# An antibody Fv against a DUF465 domain-containing protein

The target, a DUF465 domain-containing protein from the Terrabacteria group: MDDSERLARFEAVLAALLAEQESVCATLEGLRAQGKTRTATYQQLTARKLALKSMLGAFEEQGLL

The starting antibody Fv: VH: EVQLVESGGGLVQPGGSLRLSCAASGFTFRYYKMNWVRQAPGKGLEWVGQIGSKIGGGTTHYAESVKGRFTISRDDSKNSLYLQMNSLKTEDTAVYYCARDSSSHSASDYWGQGTTVTVSS VL: DIVMTQTPLSLSVTPGQPASISCKSSQSLQELGYPLYLNWVLQKPGQSPQRLIYETSKRFSGVPDRFSGSGSGTDFTLKISRVEAEDVGVYYCMQGLGLPTFGQGTKLEIK

The site is largely helical, mixing hydrophobic residues such as Leu18 with charged ones such as Glu22, Lys49, Lys53 and Glu60. Binder residues are marked HC (heavy chain) or LC (light chain), unmarked residues are the target's, and numbering runs sequentially along each chain.

All structures and binding outcomes here are computed predictions, not measurements. Each step alters the best design so far, the incumbent, and is compared with it.

## The loops facing the target's charges

What happens when HC D109G is paired with LC Y37R? HC Asp109 sits near the like-charged Glu60, and LC Tyr37 rests against Lys49. The modelled interaction gets weaker. The glycine makes no lasting contact, the arginine brings positive charge beside Lys49, and HC Arg100 loses its salt bridge to Glu60. Either substitution could be responsible.

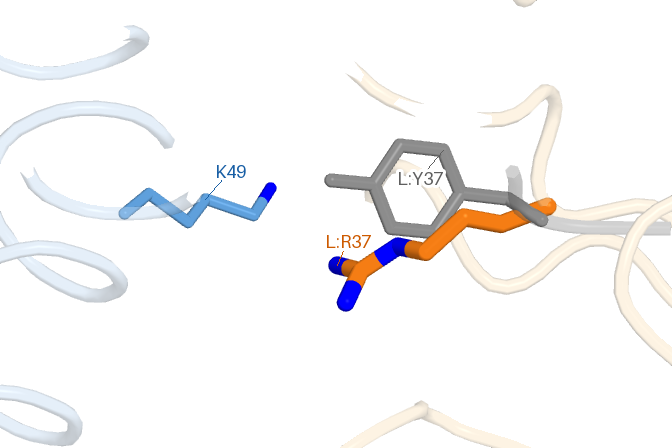
LC Y37R beside Lys49, with the old side chain gray, the new one orange and the target blue. Throughout, dashed lines are the polar contacts of just the one model drawn; the description keeps to bonds found in a majority of the models.

How does HC K33Y fare? HC Lys33 lies against Glu22. Predicted affinity falls with tyrosine. The ring still meets Glu22, but the HC Ser53 backbone loses its hydrogen bond to that residue. A flexible, positive side chain probably suits this acidic neighbor better.

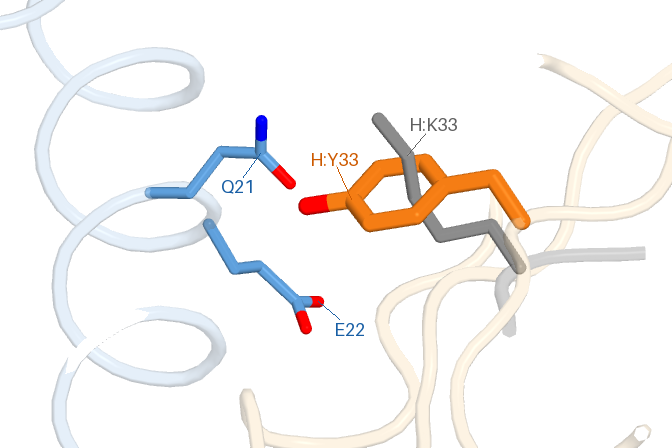
HC K33Y with Gln21 and Glu22.

What does HC S53N do? HC Ser53 hydrogen-bonds to Glu22 through both backbone and side chain. The prediction is about level, so the incumbent stays. Asparagine only grazes Leu18 and Glu22, but HC Lys33 gains a salt bridge to Glu22, which may compensate.

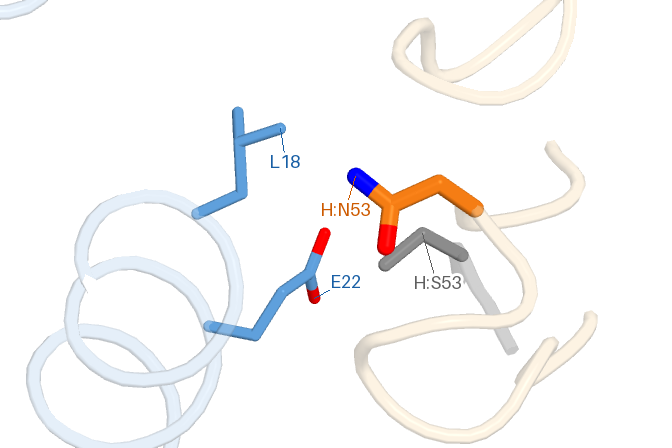
HC S53N with Leu18 and Glu22.

What about HC H105Y together with HC S106H? HC His105 brushes Lys53 and Glu60, while HC Ser106 hydrogen-bonds to Lys53. Predicted affinity hardly moves, and neither is kept. The tyrosine finds no steady partner, and the new histidine leans on Lys53. An added bond from the HC Ser103 backbone to Gln21 may offset the lost one.

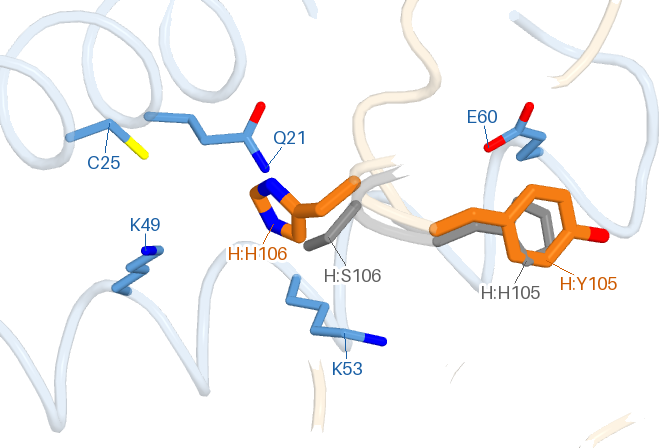
HC H105Y and HC S106H with Gln21, Lys53 and Glu60.

Where do HC H105T and LC E55M leave the design? HC His105 has only glancing contacts, whereas LC Glu55 forms a salt bridge with Lys53. The pair comes out behind in the prediction. Threonine skims Lys53, and methionine touches it without pairing with its charge. The missing bridge is a plausible cause, though neither substitution is tested alone.

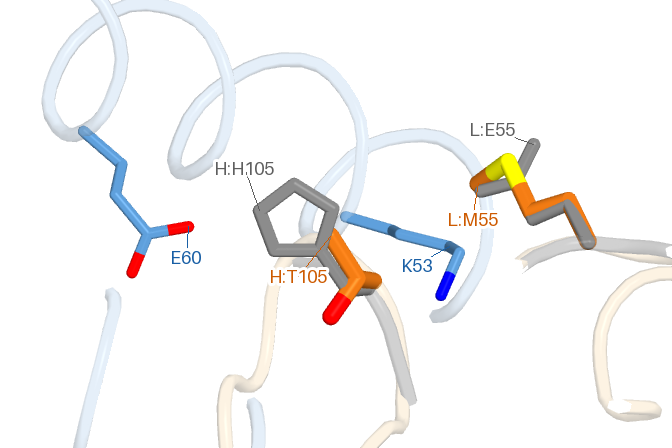
LC E55M and HC H105T with Lys53 and Glu60.

## HC CDR1 and CDR2 along the helix

Does HC G56Y make a difference? HC Gly56 scarcely reaches Glu22. By the model, the variant is about as likely to bind, and glycine stays. The ring settles against Glu22 and Ser23, so there seems to be room here but little reward for filling it.

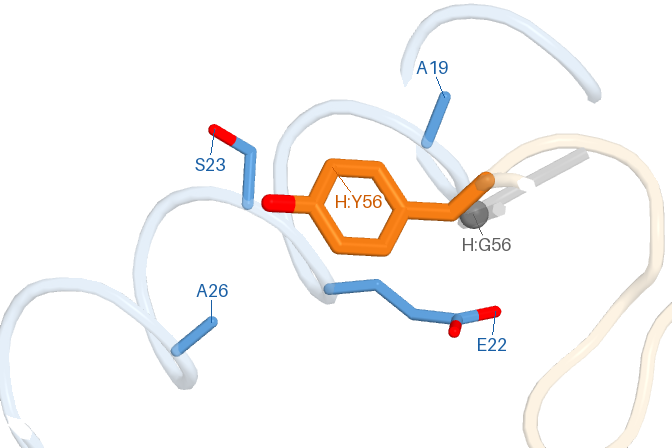
HC G56Y with Ala19, Glu22, Ser23 and Ala26.

How does HC K33R compare? The lysine being replaced contacts Glu22. The modelled interaction holds steady, leaving the incumbent in place. Arginine makes the same contact, consistent with a preference for a long, positive side chain.

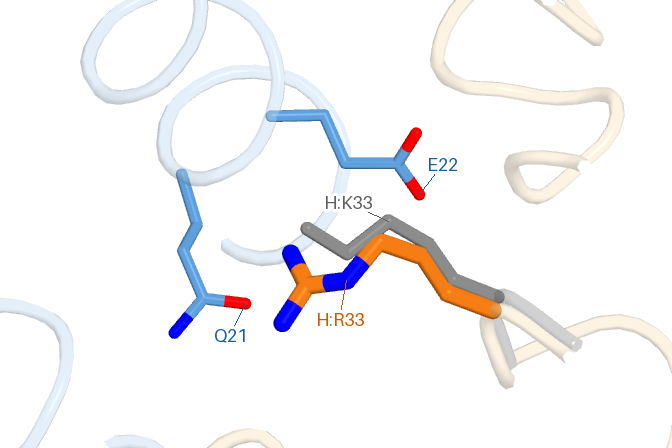
HC K33R near Gln21 and Glu22.

What follows from HC I55V? HC Ile55 sits against Ala15 and Ala19. Predicted affinity rises, and this variant becomes the incumbent. Valine contacts Leu18 instead, and HC Tyr31 gains a hydrogen bond to Glu11. One carbon fewer may let the side chain fit this hydrophobic patch more comfortably.

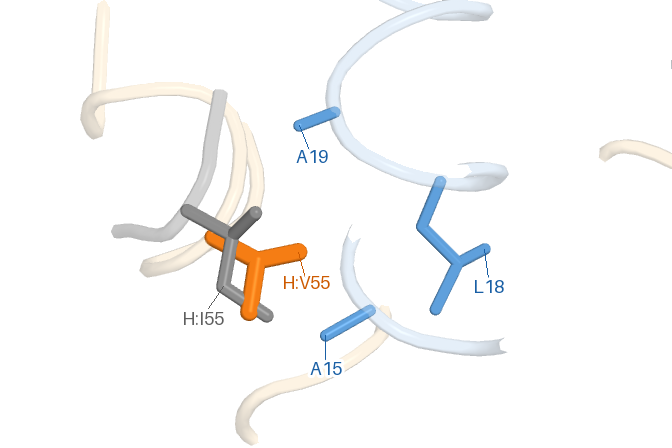
HC I55V with Ala15, Leu18 and Ala19.

## LC CDR1 and HC CDR3

What is the effect of LC E31Y? LC Glu31 touches Thr46 and forms a salt bridge with Lys49. The variant is far less likely to bind, by the model. It cannot be placed reliably on the target, so its contacts are unknown. Removing an acid from beside Lys49 is a likely cause.

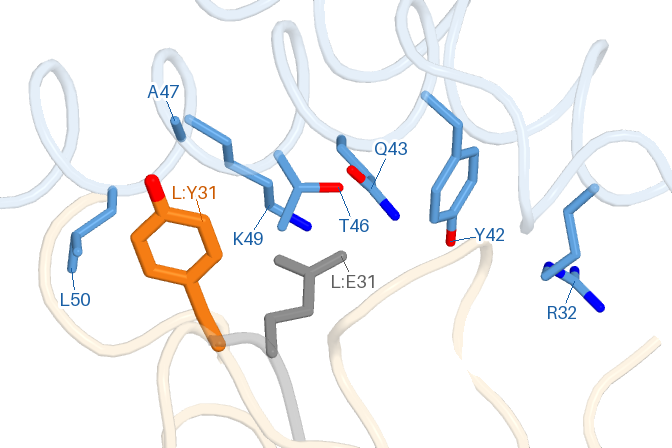
LC E31Y with nearby Arg32, Thr46 and Lys49.

And HC H105E? HC His105 makes only light contact with Lys53 and Glu60. This step comes out ahead in the prediction and is carried forward. The glutamate lies near Glu60, where repulsion would be expected. Elsewhere, HC Val55 picks up Ala15 and HC Tyr31 loses its bond to Glu11. These contacts do not explain the gain.

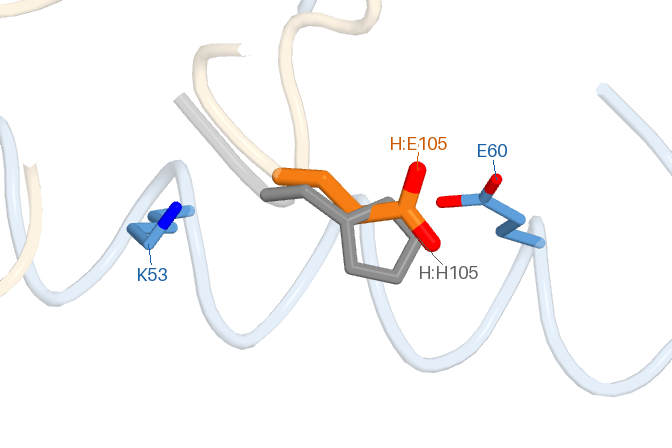
HC H105E with Lys53 and Glu60.

## Around Glu22 and the target's C terminus

How does the interface respond to HC S53L? HC Ser53 holds Glu22 through backbone and side-chain hydrogen bonds. Predicted affinity falls sharply. Leucine keeps the backbone bond and presses against Leu18 and Glu22, while HC Val55 loses Ala15 and Leu18. The added bulk probably displaces the valine.

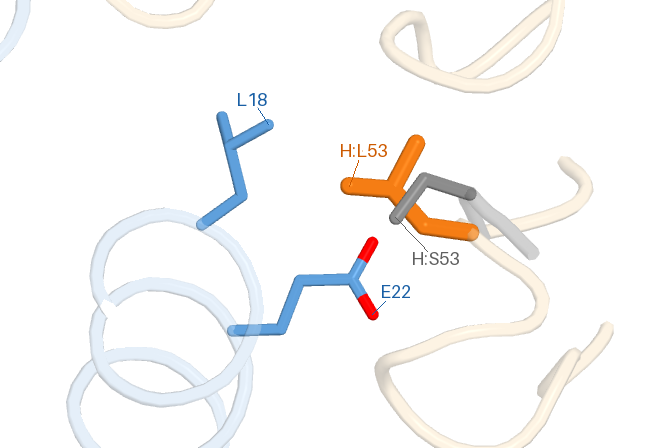
HC S53L beside Leu18 and Glu22.

What if the substitution is HC S53P? It replaces the same serine, doubly bonded to Glu22. The modelled interaction gets much weaker. Proline touches Glu22 but has neither a hydroxyl nor a backbone NH to offer, and HC Ser103 loses its bond to Gln21. HC Lys33 gains a salt bridge to Glu22, as it does with the tolerated asparagine, so proline's rigidity may be what sets it apart.

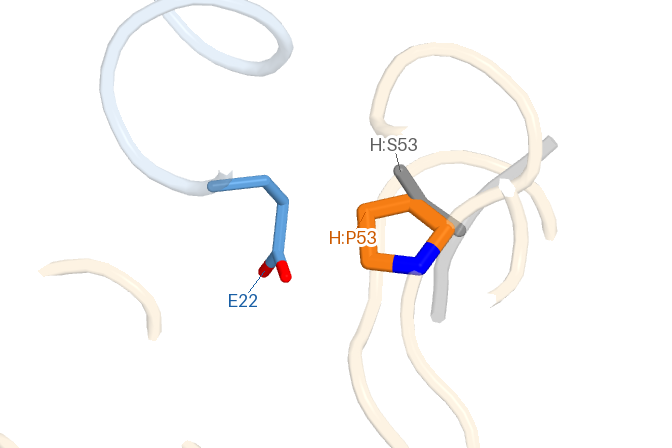
HC S53P beside Glu22.

What does HC Y32R bring? HC Tyr32 lies on Leu65 and hydrogen-bonds to its backbone. Predicted affinity is essentially unchanged, and tyrosine stays. Arginine preserves both contacts and adds a salt bridge to Glu60, while HC Tyr31 regains its bond to Glu11. The cost of stripping water from these groups may cancel the benefit.

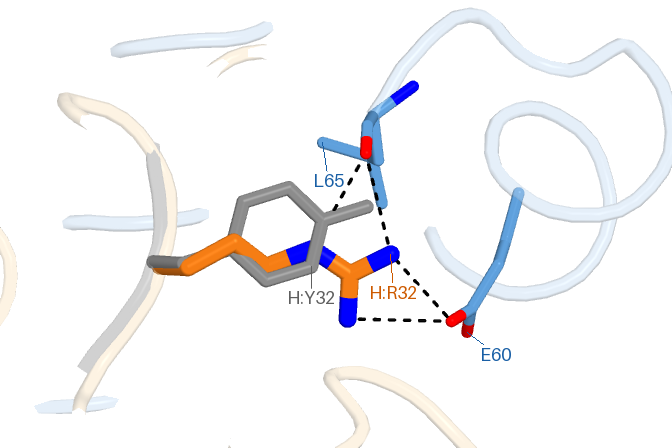
HC Y32R with Glu60 and Leu65.

How does HC K33W turn out? In the incumbent, HC Lys33 still rests on Glu22. The variant comes out far behind in the prediction. Tryptophan keeps that contact, and the backbones of HC Gly58 and HC Thr59 gain bonds to Glu22. However, HC Ser53, HC Ser103 and HC Ser106 lose hydrogen bonds to Glu22, Gln21 and Lys53, respectively. The large, uncharged ring seems to disturb its neighbors.

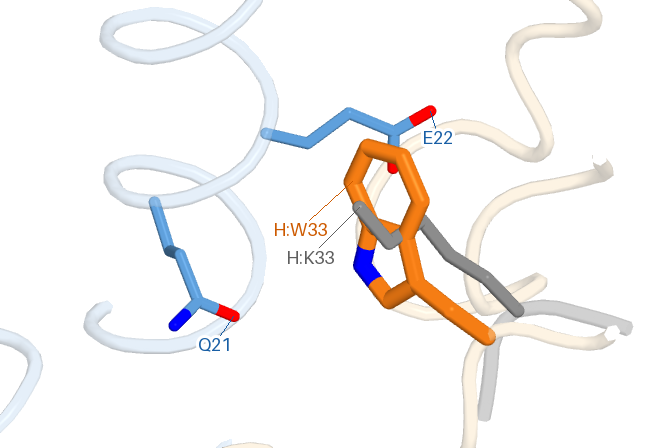
HC K33W with Gln21 and Glu22.

## The loops near Lys49, Lys53 and Glu22

What comes of combining HC S104Q with LC Y37E? HC Ser104 hydrogen-bonds to Glu60 and, through its backbone, to Lys53. LC Tyr37 lies against Lys49 and hydrogen-bonds to it. The modelled interaction gets stronger, and both substitutions join the incumbent.

Glutamine keeps the backbone bond, adds a bond to the backbone of Lys53, and reaches across Leu56 and Glu60. The glutamate forms a salt bridge with Lys49. LC Tyr34 and LC Pro35 also gain contact with Lys53, though some contacts go, including the HC Ser106 bond to it. Longer reach and complementary charge may both help, but their shares cannot be separated.

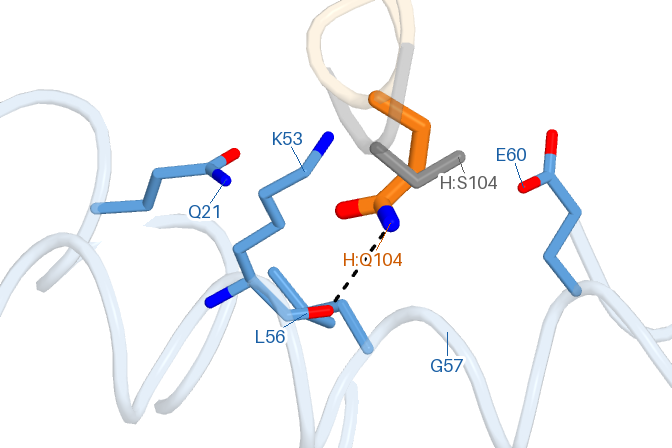
HC S104Q with Gln21, Lys53, Leu56, Gly57 and Glu60.

What happens with HC K33H plus HC Q104E? HC Lys33 touches Glu22, while HC Gln104 bonds to Lys53 and lies against Leu56 and Glu60. By the model, binding becomes much less likely. No dependable arrangement of the complex emerges. Losing positive charge near Glu22 and adding negative charge near Glu60 could each contribute.

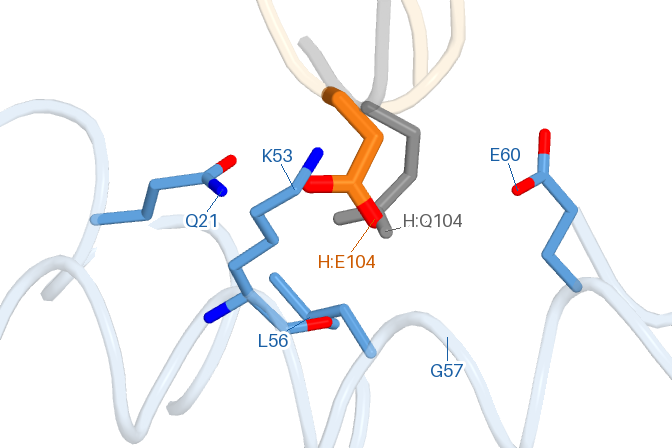
HC Q104E laid onto the incumbent's pose, with Lys53, Leu56 and Glu60.

What does HC G52R change? HC Gly52 is only just in contact with Glu22. Predicted affinity falls steeply. Arginine meets Glu22 without forming a salt bridge, HC Gln104 loses its bond to the Lys53 backbone, and the LC Leu99 backbone loses its bond to Glu29. Such scattered losses suggest that bulk here shifts how the whole Fv sits.

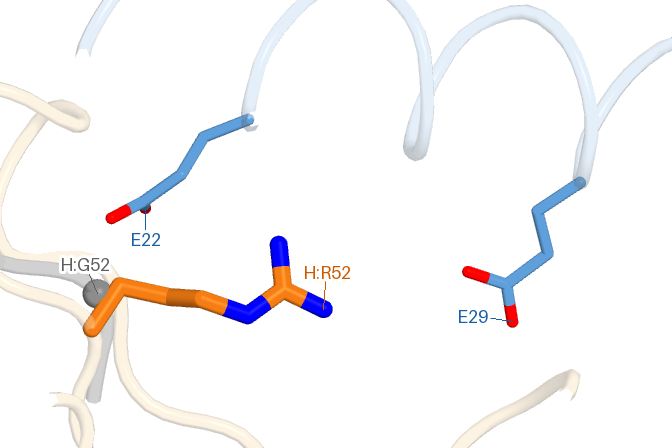
HC G52R with Glu22 and Glu29.

## The whole interface

The best design carries HC I55V, HC S104Q, HC H105E and LC Y37E. It comes out far ahead of the start in the prediction, with a confidently modelled interface.

Its sequence: VH: EVQLVESGGGLVQPGGSLRLSCAASGFTFRYYKMNWVRQAPGKGLEWVGQIGSKVGGGTTHYAESVKGRFTISRDDSKNSLYLQMNSLKTEDTAVYYCARDSSQESASDYWGQGTTVTVSS VL: DIVMTQTPLSLSVTPGQPASISCKSSQSLQELGYPLELNWVLQKPGQSPQRLIYETSKRFSGVPDRFSGSGSGTDFTLKISRVEAEDVGVYYCMQGLGLPTFGQGTKLEIK

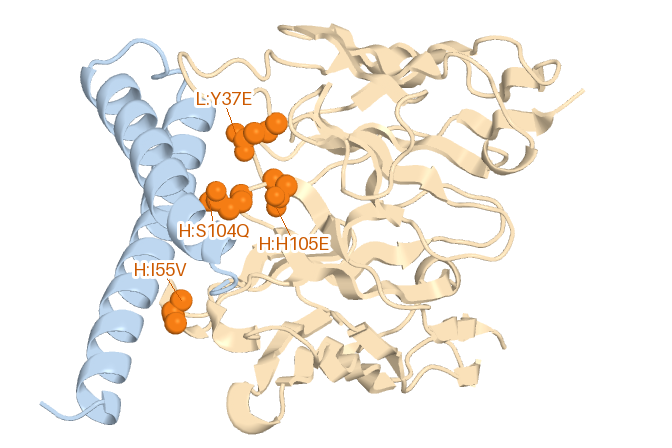
The final complex, with the target pale blue, the binder pale orange and side chains that differ from the start as orange spheres.

What does this target want from a binder? The predictions favor LC acids facing its basic residues: LC Glu31 with Arg32 and Lys49, LC Glu37 with Lys49, and LC Glu55 with Lys53. The hydrophobic surface takes aromatic or compact side chains, with HC Tyr31 on Leu14 and Leu18, HC Val55 on Ala15 and Leu18, and HC Tyr32 on Leu65, where arginine also serves.

Around Glu22, the predictions favor lysine or arginine at HC 33, glycine at HC 52, and a small polar residue at HC 53. In HC CDR3 they favor glutamine at HC 104, at least alongside LC Glu37, and glutamate at HC 105 for unclear reasons.

They argue against aromatic rings at HC 33 or LC 31, arginine at HC 52, and leucine or proline at HC 53. Paired substitutions also cast doubt on positive charge at LC 37, negative charge at HC 104, and removing the acid at LC 55.